Scientist: The target is Mini-ribonuclease 3 from an Oscillospiraceae bacterium: MAETNQYNSLSLAFLGDAVYSLMVRERLIKDSGLSAGRLHKMSVESVNAAAQSEAMHRILPLLTEEENDVFRRARNSHPHHVPKNQETGDYHYATALEALFGYLYLEKKYDRLNELFEVIYSQR

The starting design is an 82-residue minibinder: SEKRRRLEEVRREFRELAEFFAAEFRKYERSARELIPKADDPEDKEALEEFLRWIRKQFAKLFLLLIEVVEREEERILREDQ

Co-folded model of the target and the binder:
Amino acid sequence: MAETNQYNSLSLAFLGDAVYSLMVRERLIKDSGLSAGRLHKMSVESVNAAAQSEAMHRILPLLTEEENDVFRRARNSHPHHVPKNQETGDYHYATALEALFGYLYLEKKYDRLNELFEVIYSQR
Amino acid sequence: SEKRRRLEEVRREFRELAEFFAAEFRKYERSARELIPKADDPEDKEALEEFLRWIRKQFAKLFLLLIEVVEREEERILREDQ
Repeated sequence: MAETNQYNSLSLAFLGDAVYSLMVRERLIKDSGLSAGRLHKMSVESVNAAAQSEAMHRILPLLTEEENDVFRRARNSHPHHVPKNQETGDYHYATALEALFGYLYLEKKYDRLNELFEVIYSQR
Repeated sequence: SEKRRRLEEVRREFRELAEFFAAEFRKYERSARELIPKADDPEDKEALEEFLRWIRKQFAKLFLLLIEVVEREEERILREDQ
């Protein structure tokens, strides 16, 4: 019931997957005269787990205390499986990026979403 | 003609990309609909329903942008002999 912390990280990550994916696709279309095929390829390359993990690492120093709590909670969610080390790390950080973006969307912090997205996108 | 072939290629690429985005949207819509009845808090349920409406609006906007890309590509092809 603490209004900002009642969402589980899985639900936030689902919302954030959609929010982030749309922000990437919209930005690529607006910024490029690329063909549909190239837009598809660049979209996939920008939203895979490795790309999202790198993006999360890039914004990590910019997070507020509240945002960092969301990040840690999402990163620490555990599957019971035996993951590969590198893929496991990327998966957790990608999930945290998605949860953070989902959280900021639900809190209606759209300017903050754009601010963090600009840091991610401009470093590409 | 060669212009007709190139125009058909642009339209096919647009169709494939549009179908890809539509499939992704349907995935998000389906997942949201599965989560809504599981939300215990009425505020969370309303937030998910608002999210579903927001996602639909954003997908429609994305489609309009894709149409603009296709139209620009078609105009470019038609102008090349001038």

Where do they meet?

Colleague: Two binder helices cover a mostly helical target surface, with hydrophobic F14, L15, A18 and L22 near charged D17, R25 and E26. All structures and outcomes here are computed predictions, not measurements.

Scientist: Start with binder mutations A32P and L48I. A32 rests on target F14, and L48 grazes target L15. Is this mutant predicted to bind more strongly?

Colleague: No, far more weakly, and no reliable pose emerges. Proline probably disrupts the first helix, though L48I may contribute.

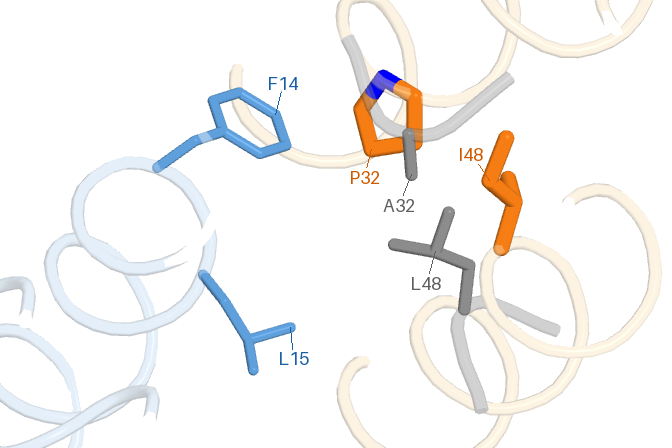
A32P and L48I near F14 and L15, with old side chains gray, new ones orange and target residues blue. Each close-up shows one of several predicted models, with close polar atoms joined by dashes; the text goes by what most predictions agree on, which may be fewer bonds.

Scientist: L17 packs against target A36 and H40. What does L17V do to engagement?

Colleague: Probably strengthens it, so this becomes the parent sequence. Valine keeps both contacts, and binder L62 gains one with target E26. The shorter side chain may let the helices settle better.

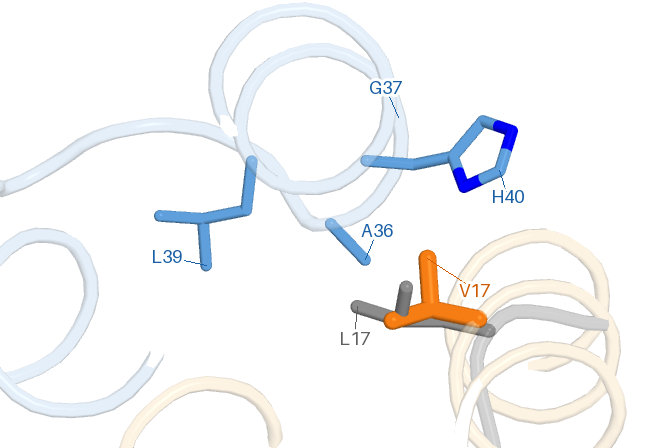
L17V with target A36, G37, L39 and H40.

Scientist: Next come F59Y, E74K and R79E. F59 brushes target L22, and the others have no lasting contact. True or false: these favor binding.

Colleague: True, by prediction, and all three join the parent sequence. Y59 packs properly on L22, while K74 and E79 stay unengaged. Tyrosine is the likeliest contributor, but it isn't tested alone.

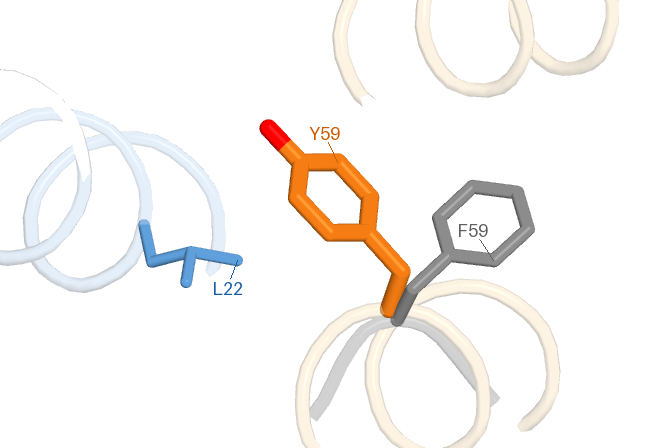
F59Y beside target L22.

Scientist: A47 only grazes target L106. What is A47V's predicted effect?

Colleague: Negative. Valine packs on target L10, and binder E13 gains a hydrogen bond to target A36's backbone, so the contacts don't explain the loss. Valine's branching may suit the helix less than alanine does.

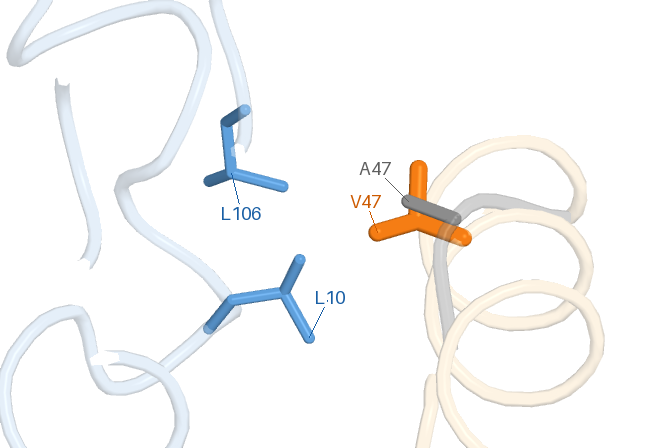
A47V with target L10 and L106.

Scientist: Now Y28R and D44W. Y28 lies against target D17 and A18, hydrogen-bonding to D17 and S21. D44 skims target Q6 and Y7. Does this mutant bind less well?

Colleague: No, it is predicted to bind better, and becomes the parent sequence. R28 keeps the packing and the S21 bond while forming a salt bridge with D17. W44 covers target S11 and L15. Charge pairing and added hydrophobic burial could both help.

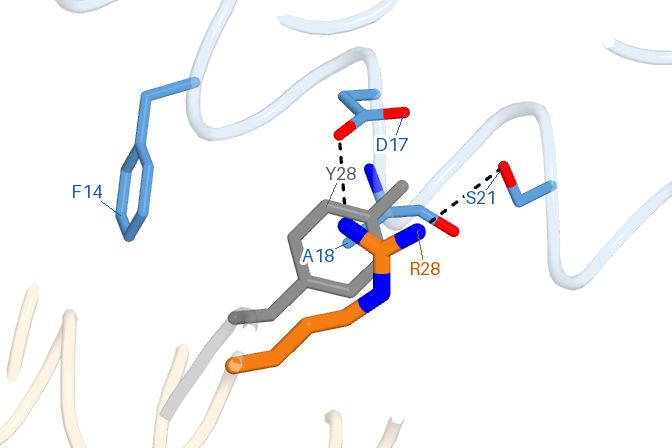
Y28R with target F14, D17, A18 and S21.

Scientist: Take R6K, E13D and E43K. Only E13 has even a light contact, with target S35 and A36. Is stronger binding predicted?

Colleague: No, it appears comparable, so the parent sequence stays. D13 packs on A36 and hydrogen-bonds to its backbone. K43 grazes target Y7, and binder W44 gains a backbone hydrogen bond there. These peripheral contacts seem to add little.

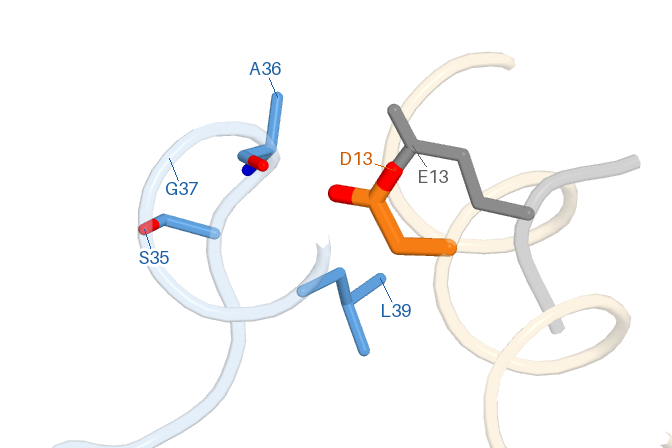
E13D with target S35, A36, G37 and L39.

Scientist: E24 forms a salt bridge with target R25, and L62 packs on R25 and I29. What do you predict for E24R with L62F?

Colleague: Probably much weaker engagement. F62 keeps those partners, but R24 puts a positive charge beside R25. Repulsion replacing attraction is the likely cause, though phenylalanine's bulk could also matter.

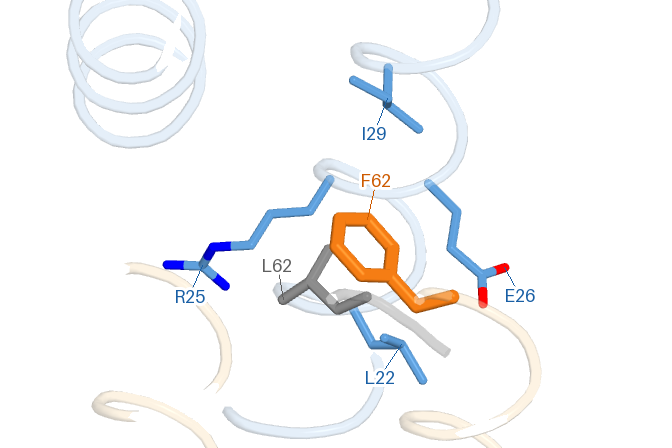
L62F with target L22, R25, E26 and I29.

Scientist: Q58 and Y59 both lean on target L22. True or false: Q58I with Y59W favors binding.

Colleague: False; predicted binding falls sharply. I58 still meets L22, but W59 has no lasting contact, and binder R28 loses its packing on target D17. Tryptophan may not fit here, though the two mutations can't be separated.

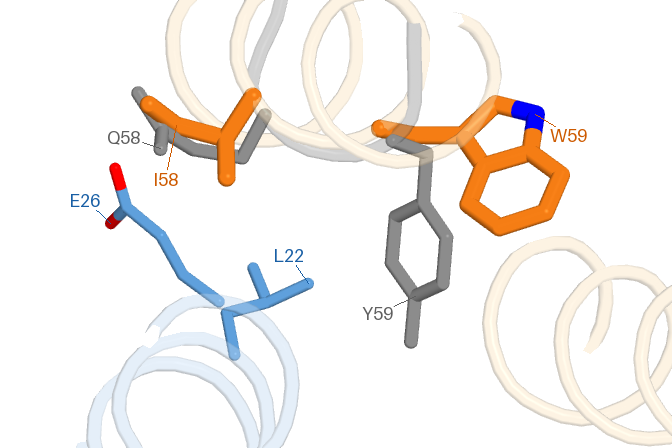
Q58I and Y59W with target L22 and E26.

Scientist: Consider F21H, F51H and V70M. F21 rests on target R25, F51 nestles among target F14, L15, A18 and Y105, and V70 has no stable partner. The predicted effect?

Colleague: Negative. H21 keeps R25, and M70 stays unengaged. H51 retains L15 and Y105, hydrogen-bonding to the latter, but loses F14 and A18, which binder W54 now touches. A smaller, polar ring probably fills this hydrophobic patch poorly.

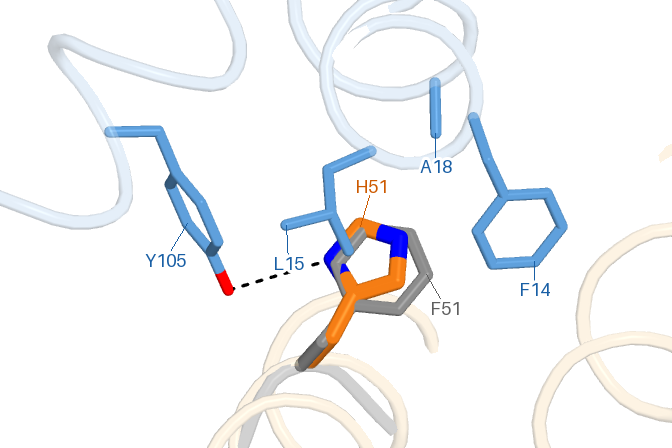
F51H with target F14, L15, A18 and Y105.

Scientist: What about F51R alone, replacing that same ring? Does it bind less well?

Colleague: Yes, far less well in the prediction. Arginine packs on target F14 and L15 and hydrogen-bonds to F14's backbone, but loses A18 and Y105. Binder I55 picks up A18, yet that apparently can't offset a charge in a nonpolar site.

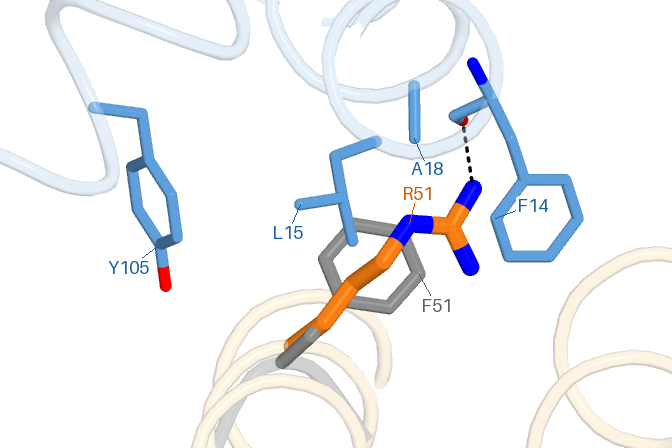
F51R with target F14, L15, A18 and Y105.

Scientist: L65 lies along target E26, I29 and K30, while L66 just reaches I29. Are L65I and L66F predicted to strengthen binding?

Colleague: No, it appears comparable. I65 keeps the same partners, and F66 packs on target I29, A36 and L39. The wider contact brings no evident gain.

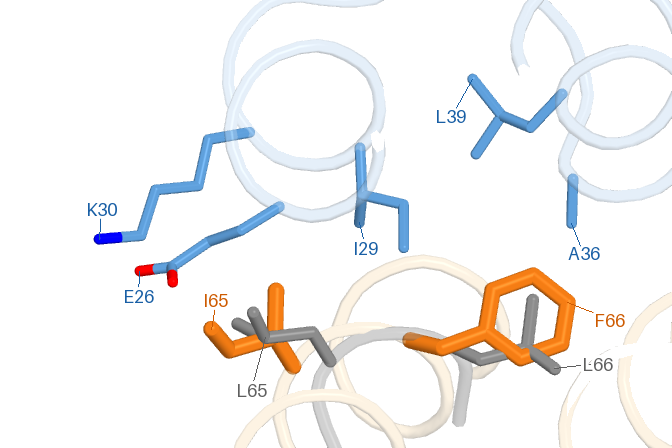
L65I and L66F with target E26, I29, K30, A36 and L39.

Scientist: Now A47V with F51L, changing the alanine near target L106 and the ring in the hydrophobic patch. What happens to engagement?

Colleague: Probably much weaker, with no dependable pose. A47V alone hurts an earlier parent sequence less, which suggests that leucine is an inadequate substitute for the ring.

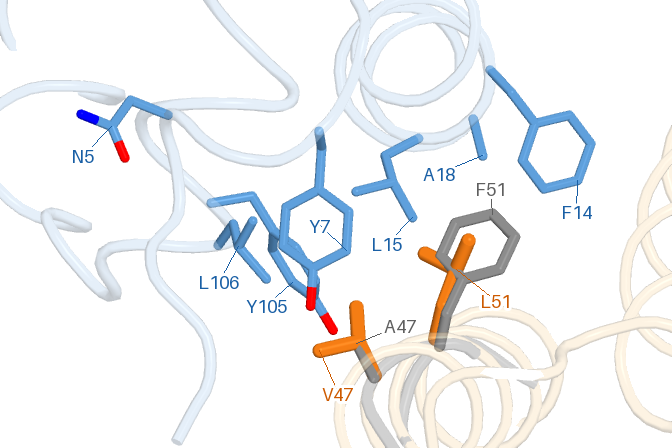
F51L and A47V with target N5, Y7, F14, L15, A18, Y105 and L106.

Scientist: Next are R28Q, L35V and E50I. R28 engages target D17, A18 and S21, L35 rests on target F14, and E50 pairs with target K108. True or false: these favor binding.

Colleague: False; they are predicted to disfavor it. Q28 keeps only A18, V35 lets go of F14, and I50 merely grazes target Y105. Binder F51 also loses F14. New contacts elsewhere, including binder Y59's hydrogen bond to target R25, apparently don't make up for this and the lost salt bridges.

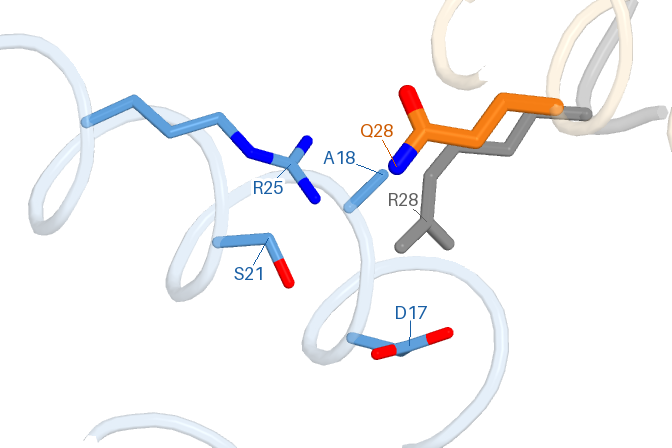
R28Q with target D17, A18, S21 and R25.

Scientist: F20 packs on target H40, and E73 has no regular contact. How do F20L and E73D affect predicted binding?

Colleague: Neutral. L20 still meets H40, and D73 brushes target L34, S35 and A36. Position 20 seems not to need a ring.

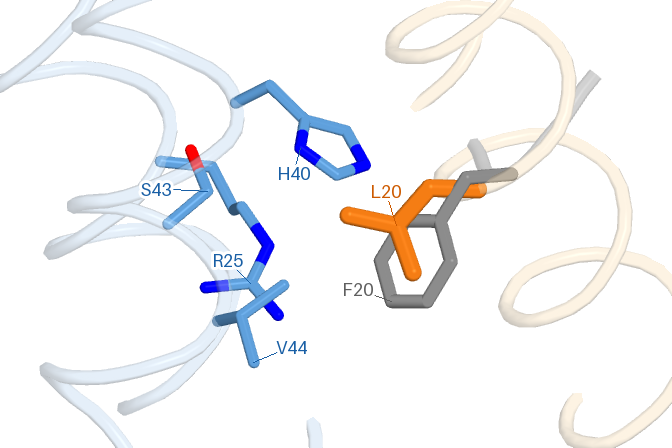
F20L with target R25, H40, S43 and V44.

Scientist: Then F20E, E50Q and F51W, changing the partners of target H40, K108 and the hydrophobic patch. Does this mutant bind less well?

Colleague: No, about as well, by prediction. E20 packs on H40 and hydrogen-bonds to it, while Q50 gives up the salt bridge. W51 keeps all of phenylalanine's partners and hydrogen-bonds to target L15's backbone. A large aromatic seems acceptable there, although gains and losses may cancel.

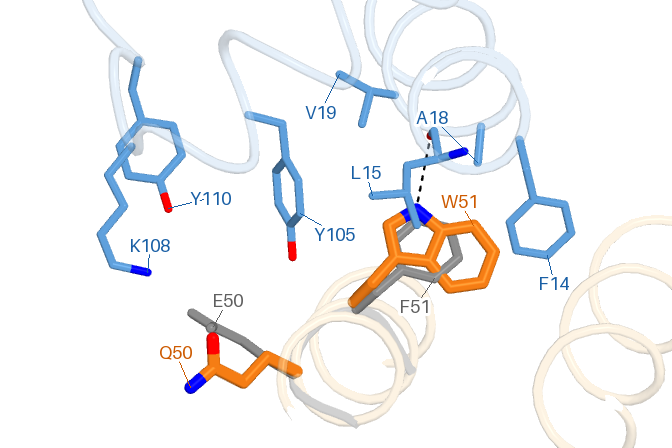
F51W and E50Q with target F14, L15, A18, V19, Y105, K108 and Y110.

Scientist: F21 rests on target R25, and D41, in the binder's loop, skims target A2 and T4. Do F21L and D41Q raise predicted binding?

Colleague: No, it appears comparable. L21 still packs on R25, and Q41 loses those faint contacts. Leucine seems sufficient at 21.

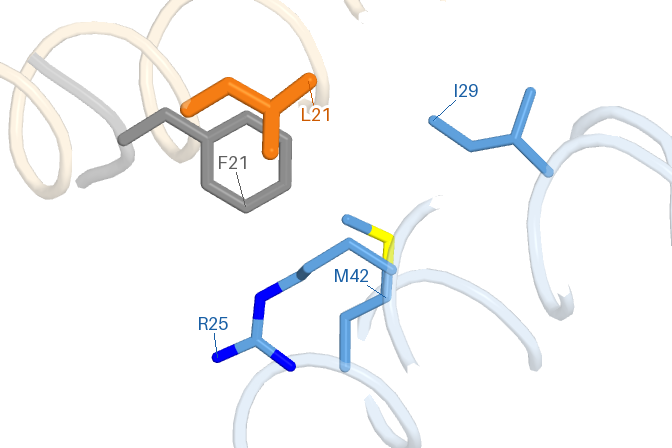
F21L with target R25, I29 and M42.

Scientist: L66 lightly contacts target I29. What do you predict for L66F alone?

Colleague: Probably no change in engagement. F66 packs on target L39, again without benefit, suggesting a tolerant edge position.

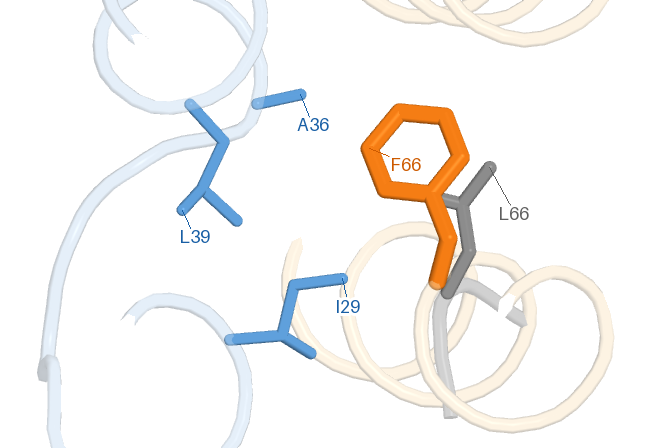
L66F with target I29, A36 and L39.

Scientist: Which design is best overall?

Colleague: The one carrying L17V, Y28R, D44W, F59Y, E74K and R79E. It is predicted to bind far better than the start, with a confidently modelled interface: SEKRRRLEEVRREFREVAEFFAAEFRKRERSARELIPKADDPEWKEALEEFLRWIRKQYAKLFLLLIEVVEREKERILEEDQ

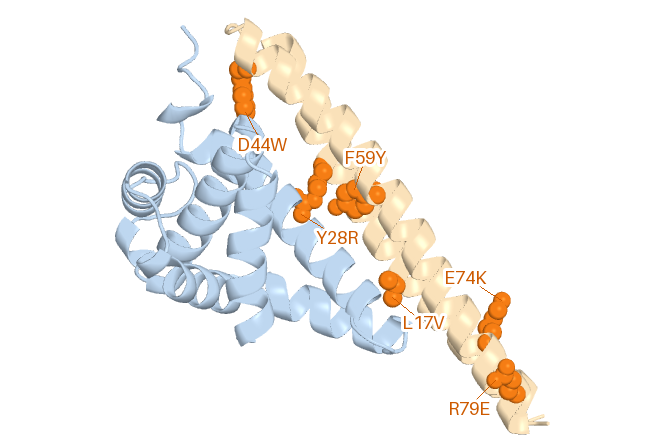
The final complex, with the target pale blue, the binder pale orange and side chains that differ from the start as orange spheres.

Scientist: So what does this target want from a binder?

Colleague: The predictions favor a large aromatic at binder 51, phenylalanine or perhaps tryptophan, against target F14, L15, A18 and Y105. Around it, the binder's W54, Q58 and Y59 cover target L22, its W44 covers S11 and L15, and its L62 and L65 cover I29. They also favor complementary charges, with binder R28 facing target D17 and binder E24 facing target R25, and valine over leucine at 17, beside target A36. Binder positions 20, 21 and 66 look tolerant, and the salt bridge from E50 may be dispensable.

They disfavor arginine at 51 and valine at 47. On the less certain evidence of combined mutations, also avoid histidine or leucine at 51, positive charge at 24, proline at 32, and isoleucine at 58 paired with tryptophan at 59.